Engineer: The target is a bacterial SPOR domain-containing protein.

Target sequence: MMNAKQDYFSNYPHEVRSGTERSPVSYVLRSGYYAVHGLDTERNIESASAVAVFEEGIAIHSGTPPTARNTASEEVFSPVYSLRSGDSFMVPTGLVFVRFAEGVPAESHQDAIEQAGYKINEIPPYAPHAAWVYAQSGEIADALSQLSKLEAIPDVENVEPQMLMQRSHR

Starting binder sequence: MTEEEAIEELYKLAESIKDEEARKILLKVIDDVEQAYFPSQKNRIYLALKDAYKKLKDYMNEEQRKKFLEYKKILVKNFQ

In silico complex, binder last:
């Protein structure tokens, strides 16, 4: 059996950079873990054996994903990331936040977003110049590996992938 | 005041906004901020709150504006 870095997540970037020069952020792939997304049977599958469980139906496990479940359309596997200097688990959702210059409606760049390989999921009502986008393929790996294509769109000022962390407040 | 307390106070401020549409927009930005509140997302949080204030300030009285800006500062203190 091959290790998880080579077989399961080779299509994921090992490092995801975002943020600004003033506040740069690097997410680094954390070997030895995987996340299960879209759990609707969490009691049956893995709450008891998980390293961490998120309310969003995500569970983190050590080791490699089970191969017997590779055809289960209800479960999606991803790697787990952490900040370069930290050890908190961070799980990509496949959503990416794109902010254009003020006064530039995100809708006016819809074709450019699609040419970059993404689709608009939502335009926030508080910021018509911003959009939550996802990869056209539906793959989390594609959303993370193609951020530079979004950054190249005219008027883009900020591109940040959504990473979930286990909540410490509520 | 902690960051968690500032988020709770922002929800109370949103509930005090008389205009229903403005209130809904403010609630949405607070929800988006709460889902992403941690150090790696401070830039997005700052920009979201800035955009929201610019859009919503005319639906706030002077006291509400002062509170919003105070709570924004608490949430993004180490970013600026």
């Amino acid at each position: 059996m091959m290790n998880a870095k080579q077989d399961y997540f080779s299509n994921y970037p090992h490092e995801v950079r975002s943020g600004t020069e003033r506040s740069p952020v690097s997410y680094v792939l954390r070997s030895g873990y995987y996340a299960v997304h879209g759990l609707d049977t969490e009691r049956n599958i893995e709450s008891a054996s998980a390293v961490a469980v998120f309310e969003e139906g995500i569970a983190i496990h050590s080791g490699t994903p089970p191969t017997a479940r590779n055809t289960a359309s209800e479960e999606v596997f991803s790697p787990v990331y952490s900040l370069r200097s930290g050890d908190s688990f961070m799980v990509p959702t496949g959503l990416v936040f794109v902010r254009f210059a003020e006064g530039v409606p995100a809708e006016s760049h819809q074709d450019a977003i699609e040419q970059a390989g993404y689709k608009i999921n939502e335009i926030p009502p508080y910021a018509p110049h911003a959009a939550w986008v996802y990869a056209q393929s539906g793959e989390i790996a594609d959303a993370l590996s193609q951020l530079s294509k979004l950054e190249a769109i005219p008027d883009v000022e900020n591109v940040e992938p959504q990473m979930l962390m286990q909540r410490s407040h509520r | 005041m902690t960051e968690e307390e500032a988020i709770e106070e922002l929800y109370k401020l949103a509930e005090s906004i008389k205009d229903e549409e403005a209130r809904k927009i403010l609630l949405k930005v607070i929800d988006d901020v709460e889902q992403a509140y941690f150090p790696s997302q401070k830039n997005r949080i700052y920009l979201a709150l800035k955009d929201a204030y610019k859009k919503l300030k005319d639906y706030m009285n002077e006291e509400q504006r002062k509170k919003f800006l105070e709570y924004k500062k608490i949430l993004v203190k180490n970013f600026q």

Analyst: Every structure and binding outcome here comes from computational prediction, not measurement.

Engineer: What does the first step, p.Val29Ala in the binder's helix 2, do?

Analyst: Predicted affinity decreases sharply. Binder Val29 rests against target Tyr126, and with alanine the model cannot place the binder reliably. Removing two methyl groups probably leaves that aromatic ring poorly supported.

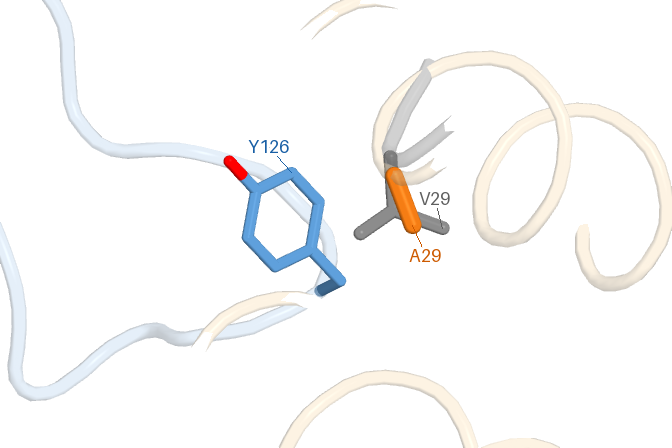
The p.Val29Ala variant is laid onto the earlier pose beside target Tyr126, with the old side chain gray, the new one orange and the target blue. Only one of the repeated predictions is pictured each time, with dashes for its possible hydrogen bonds; only those that persist from model to model count as bonds in the text.

Engineer: What about p.Asn43Arg, in helix 3?

Analyst: It is predicted to be damaging. Binder Asn43 hydrogen-bonds to target Asn158, while the arginine variant has no dependable pose. The longer, charged side chain may fit poorly in this sequence.

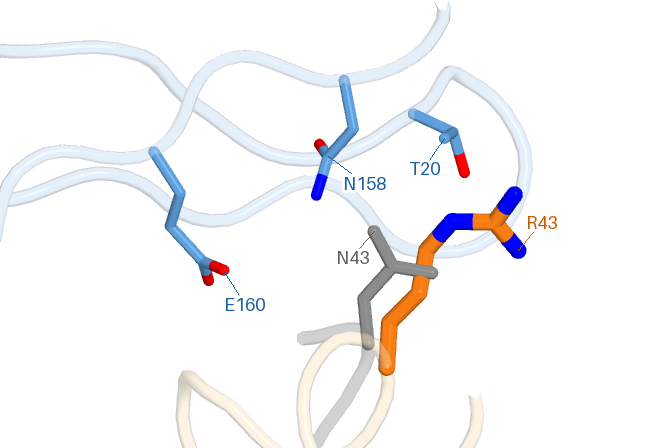
The p.Asn43Arg swap appears with target Thr20, Asn158 and Glu160.

Engineer: And p.Val29Met + p.Lys50Ile, in helices 2 and 3?

Analyst: By the model, binding is far less likely. Binder Val29 touches target Tyr126, and binder Lys50 sits near the similarly charged target Arg99. Removing that repulsion sounds useful, but no trustworthy complex emerges, and neither swap can be blamed alone.

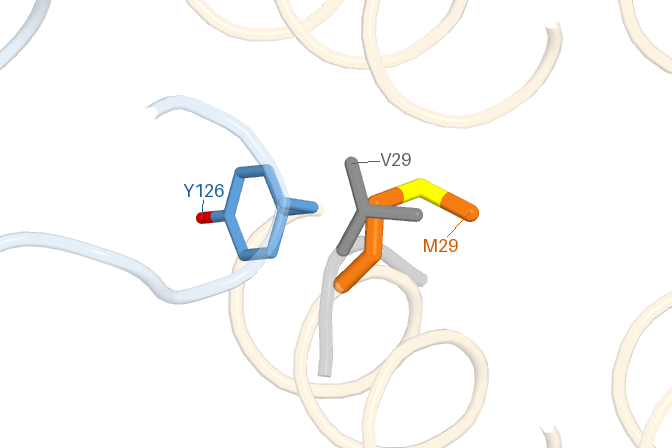
The p.Val29Met swap is shown beside target Tyr126.

Engineer: How does p.Pro39Gln + p.Leu47Tyr fare, in those same helices?

Analyst: Predicted affinity increases greatly, so this becomes the parent sequence, on which new swaps are made. Binder Pro39 has no stable contact, whereas Gln39 hydrogen-bonds through its backbone to target Tyr27, lies against target Met163 and bonds to that residue's backbone. Binder Leu47 touches target Arg99 and Asn158; tyrosine keeps only the former.

The binder also shifts. Its Asp31 gains a salt bridge to target Arg167 and its Asn43 a hydrogen bond to target Arg99, while its Lys28 and Asp51 lose salt bridges to target Glu122 and Arg99. Replacing proline frees a backbone NH and adds a polar side chain, which plausibly helps, but the credit belongs to the pair.

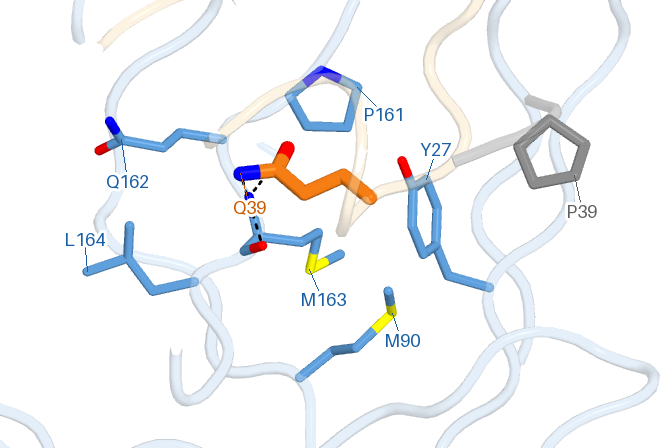
The old binder is laid onto the new pose at p.Pro39Gln, near target Tyr27, Met90 and Met163.

Engineer: What happens with p.Lys42His, in helix 3?

Analyst: It is predicted to be tolerated, with no real change, and the parent sequence stays. Either side chain only grazes target Ser23, which may explain the indifference, although binder Asn43 gains contact with target Thr20.

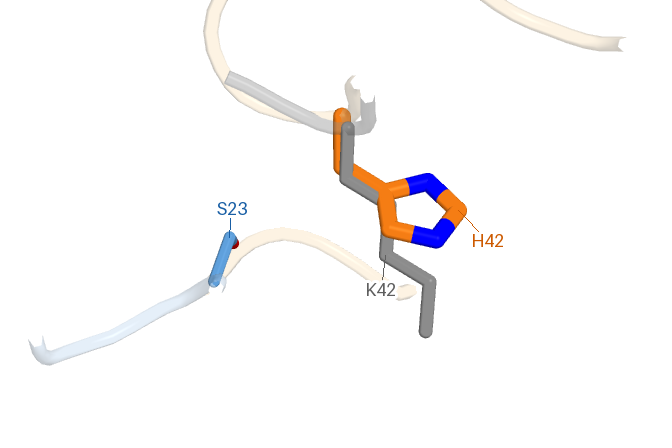
Target Ser23 is drawn beside p.Lys42His.

Engineer: And p.Lys55Asp, further along that helix?

Analyst: Predicted affinity decreases steeply. Binder Lys55 lies against target Pro125 and Tyr126; aspartate reaches only the tyrosine. Binder Asn43 loses its bond to target Arg99, though binder Gln41 gains one to target Glu160. A short, negative side chain probably suits these rings less well than lysine's long hydrocarbon stem.

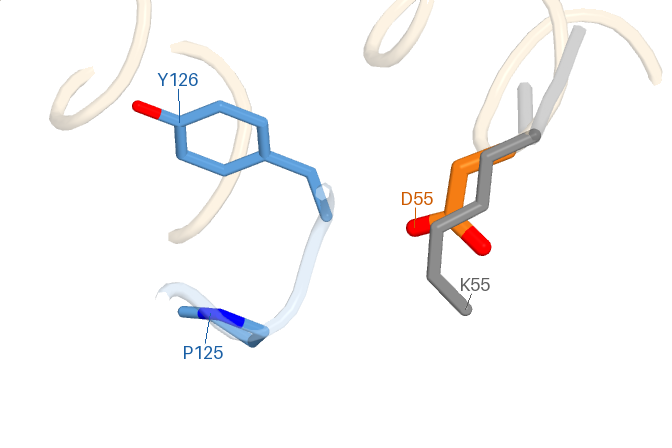
The p.Lys55Asp swap appears with target Pro125 and Tyr126.

Engineer: What does p.Gln39Arg do, at the end of helix 2?

Analyst: It is predicted to be severely damaging. Binder Gln39 engages target Tyr27 and Met163, but with arginine the binder's placement becomes uncertain. This site may accept a neutral amide more readily than a larger, charged group.

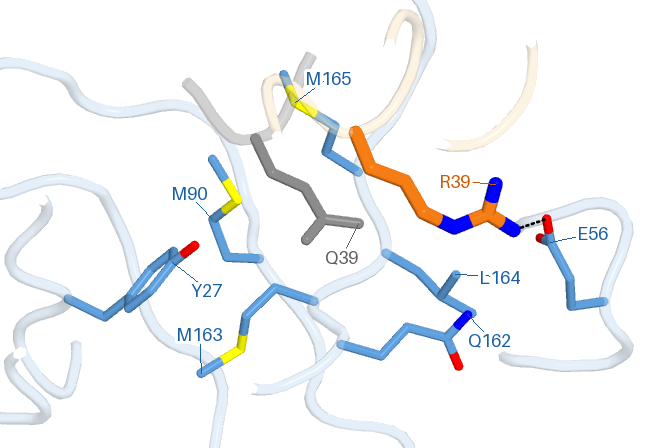
Target Tyr27, Met90, Met163 and Met165 are drawn around p.Gln39Arg.

Engineer: How about p.Tyr11Phe, in helix 1?

Analyst: The model finds it more likely to bind, and it joins the parent sequence. Binder Tyr11 touches target Arg170, while phenylalanine, lacking the hydroxyl, has no persistent contact here. The contacts do not explain the gain.

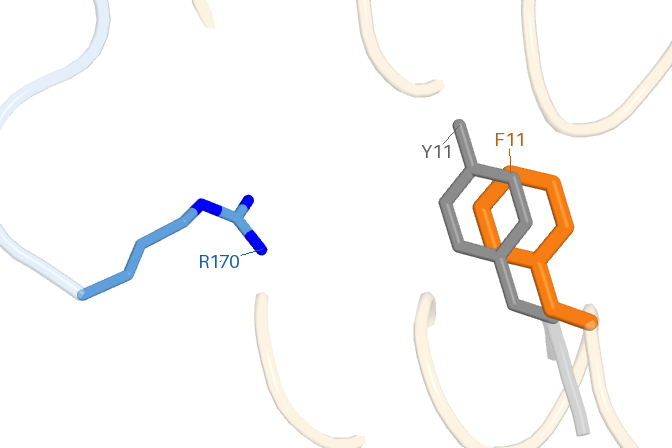
The p.Tyr11Phe swap is shown with target Arg170.

Engineer: What comes of p.Ile25Lys + p.Val29Leu + p.Asn43Thr + p.Phe79Leu?

Analyst: Predicted affinity decreases greatly. In the parent sequence, Ile25 and Val29 meet target Tyr126, Asn43 engages target Arg99 and Asn158, and loop residue Phe79 leans on target Arg22. With all these patches altered, no reliable pose remains, and the cause cannot be isolated.

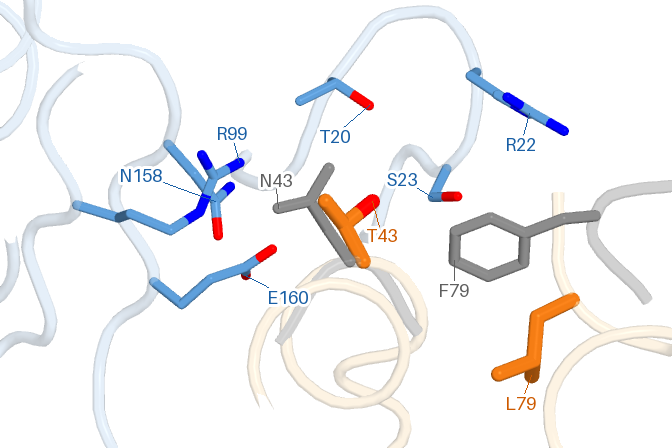
The variant is laid onto the earlier pose, showing p.Asn43Thr + p.Phe79Leu near target Arg22, Arg99 and Asn158.

Engineer: What does p.Val29Ala do in the current parent sequence?

Analyst: Again it is predicted to be very damaging. Alanine still touches target Tyr126, as binder Lys28 now does, but binder Asn43 loses target Arg99 and Asn158. Valine's bulk may help seat the binder so that distant contacts can form.

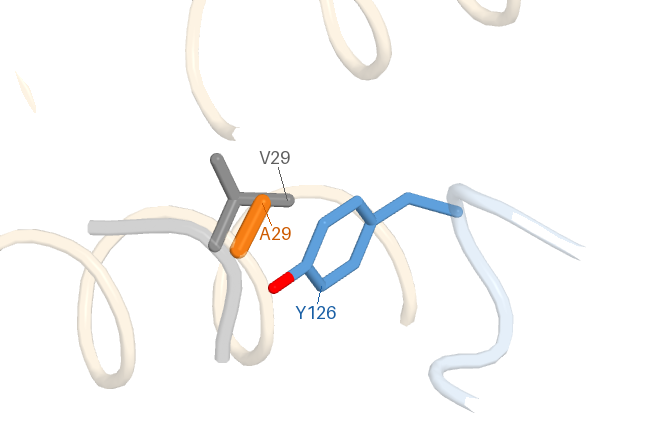
Target Tyr126 is drawn beside p.Val29Ala.

Engineer: And p.Gln41Leu, in the loop before helix 3?

Analyst: Binding becomes much less likely, by the model. Binder Gln41 touches target Glu160 and hydrogen-bonds to target Tyr27 and the backbone of target Pro161. Leucine contacts target Val25 and Glu160, but its side chain cannot hydrogen-bond. That loss seems to outweigh a new salt bridge from binder Arg44 to target Glu160.

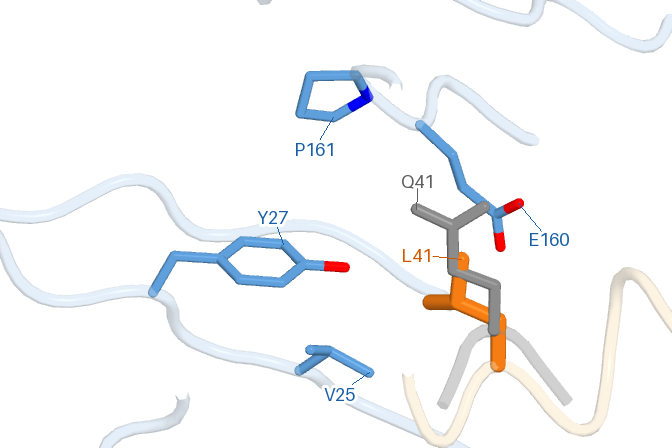
The p.Gln41Leu swap appears with target Val25, Tyr27, Glu160 and Pro161.

Engineer: What about p.Ala36Phe, in helix 2?

Analyst: There is a large decrease in predicted affinity. Binder Ala36 has no lasting contact, and phenylalanine reaches target Phe97. However, binder Gln39 stops resting on target Met163, and binder Gln41 loses its hydrogen bonds. The added ring may push those glutamines out of position.

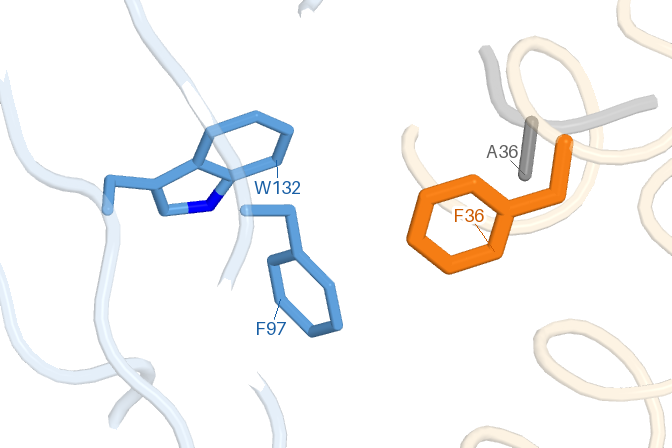
Target Phe97 and Trp132 are shown with p.Ala36Phe.

Engineer: How does p.Asn43Tyr + p.Asp51His fare, both in helix 3?

Analyst: The pair is predicted to be highly damaging. Binder Asn43 and Asp51 hydrogen-bond to target Arg99 and His129 respectively, and the variant finds no convincing arrangement. Rings may disrupt these polar contacts, though either swap could be responsible.

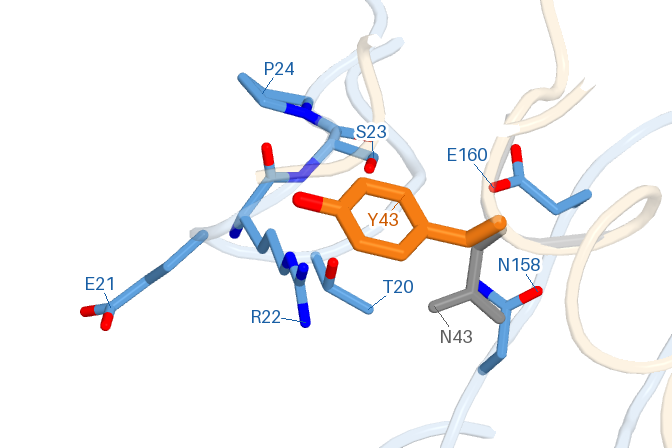
The variant is laid onto the earlier pose, showing p.Asn43Tyr near target Thr20, Asn158 and Glu160.

Engineer: And p.Val29Ala + p.Arg44Phe, in helices 2 and 3?

Analyst: Predicted affinity decreases. Binder Ala29 keeps target Tyr126, and binder Phe44 keeps target Phe97 and Trp132 but lacks arginine's contact with target Glu160. Binder Lys28 regains its salt bridge, while binder Gln39 and Gln41 lose hydrogen bonds to target Met163 and Tyr27. Since p.Val29Ala is harmful alone, phenylalanine's share is unclear.

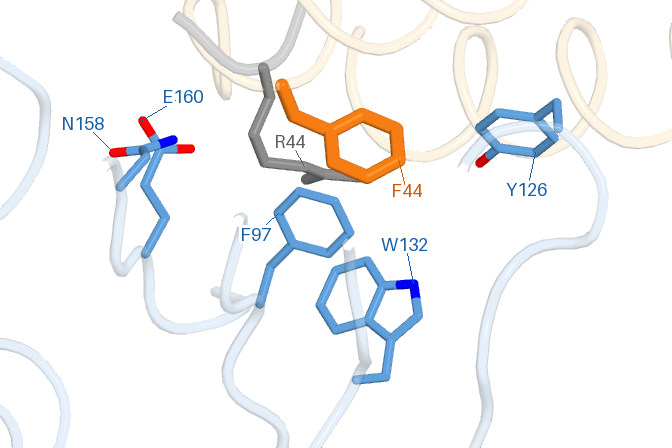
The p.Arg44Phe swap appears with target Phe97, Trp132 and Glu160.

Engineer: What does p.Gln41Met + p.Tyr47His do?

Analyst: The model makes this variant far less likely to bind. Binder Met41 touches target Trp132 and Glu160 without glutamine's hydrogen bonds. Binder His47 stays against target Arg99 and adds a hydrogen bond to it. The lost amide is a plausible cause, as with leucine there, but this step does not separate the swaps.

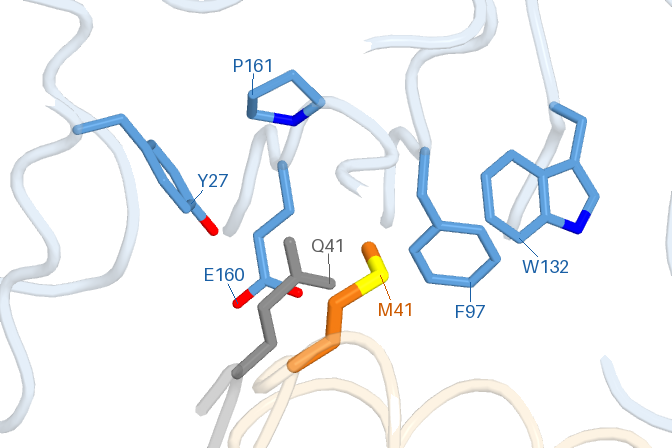
Target Tyr27, Trp132, Glu160 and Pro161 are drawn around p.Gln41Met.

Engineer: How about p.Arg44Phe + p.Asp51Glu?

Analyst: Predicted affinity decreases sharply. Binder Phe44 again misses target Glu160. Binder Asp51 hydrogen-bonds to target His129, whereas glutamate only brushes target Tyr126 and His129. The charge is unchanged, so length may matter there, though both swaps could contribute.

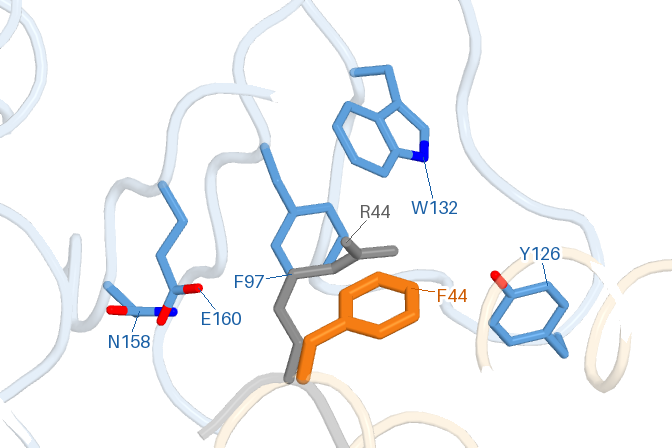
Target Phe97, Trp132 and Glu160 are shown beside p.Arg44Phe.

Engineer: And p.Val29Ala + p.Gln41Ser + p.Asn61Thr + p.Val76Ile?

Analyst: Together they are predicted to be severely damaging, leaving no credible pose. Binder Asn61, in a loop, and Val76, in helix 4, have no regular target contact. Suspicion therefore falls on shortening binder Val29 and Gln41, which meet target Tyr126 and Tyr27.

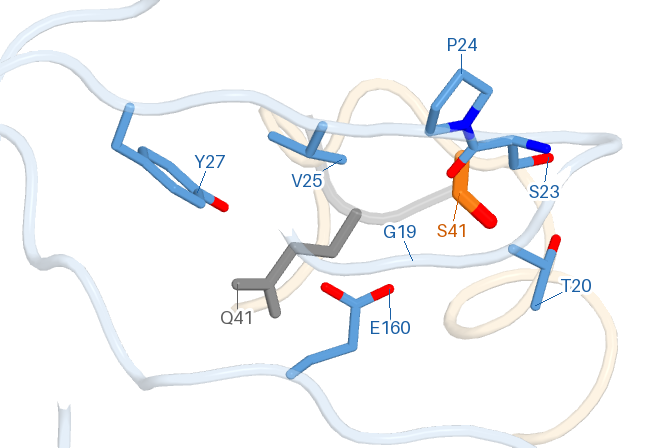
The variant is laid onto the earlier pose, showing p.Gln41Ser near target Val25, Tyr27 and Glu160.

Engineer: What comes of p.Phe38Lys + p.Asn43Arg + p.Lys54Asn + p.Lys55Phe?

Analyst: The combination is predicted to be advantageous and becomes the parent sequence. In helix 2, binder Phe38 lies against target Arg167 and Arg170; lysine instead meets target Met165 and hydrogen-bonds to target Ser168. Binder Arg43 trades asparagine's bond to target Arg99 for one to the backbone of target Glu157, and touches target Thr20 and Asn158. In the same helix, binder Asn54 replaces a salt bridge to target Glu102 with a hydrogen bond, and binder Phe55 keeps contact with target Tyr126.

Elsewhere, binder Gln35 gains a bond to the backbone of target Met165, while binder Asp32 and Gln41 lose bonds to target Tyr126 and Pro161. No single swap earns the credit. Arginine at binder position 43 is harmful in the starting sequence, so its effect may depend on the pose or be offset here.

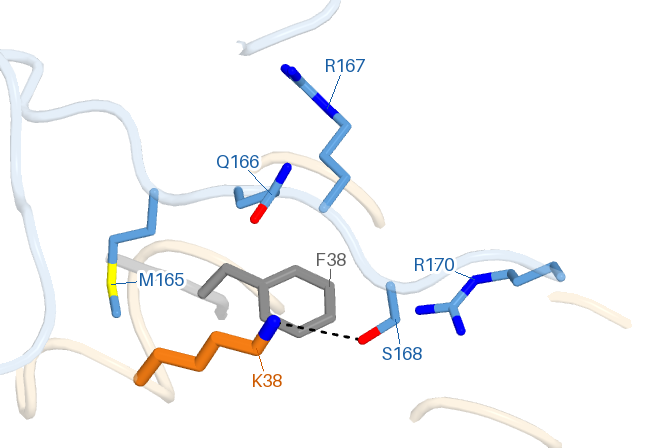
The p.Phe38Lys swap appears with target Met165, Arg167, Ser168 and Arg170.

Engineer: Which design is best overall?

Analyst: It carries p.Tyr11Phe + p.Phe38Lys + p.Pro39Gln + p.Asn43Arg + p.Leu47Tyr + p.Lys54Asn + p.Lys55Phe. Its predicted affinity is far above the start's, and its interface is modelled confidently.

Final binder sequence: MTEEEAIEELFKLAESIKDEEARKILLKVIDDVEQAYKQSQKRRIYYALKDAYNFLKDYMNEEQRKKFLEYKKILVKNFQ

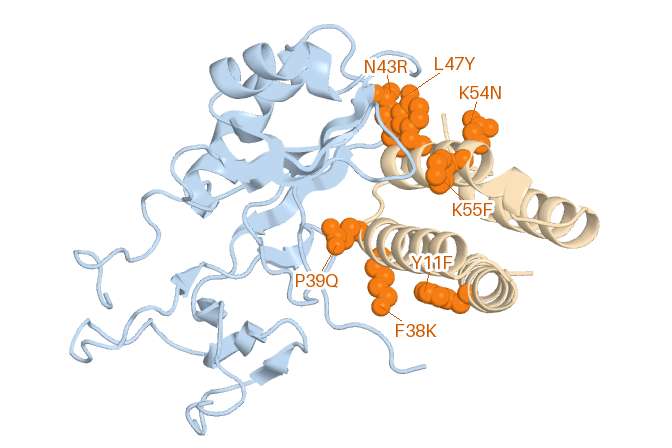
The whole final complex shows the target in pale blue and the binder in pale orange, with side chains that differ from the start as orange spheres.

Engineer: What does this target want from a binder?

Analyst: The predictions favor hydrogen-bonding glutamines at binder positions 39 and 41, facing target Tyr27, Glu160 and Met163. Around target Tyr126 they favor nonpolar surface, supplied by binder Ile25, Val29 and Phe55, with valine the best supported individually.

Along helix 3, the favored binder sets Arg44 against target Phe97 and Glu160, Tyr47 against target Arg99 and Glu157, and the short, acidic Asp51 against target Arg99 and His129. Its Asp31 pairs with target Arg167, and its Glu8 and Glu34 with target Arg170. Its Lys38, Arg43, Asn54 and Phe55 are supported only as a set.

In the binder, the predictions disfavor shrinking Val29, a bulky ring at 36, arginine at 39, a nonpolar side chain at 41 and aspartate at 55. They also argue against adding a contact at the cost of the glutamines' hold on target Tyr27 and Met163.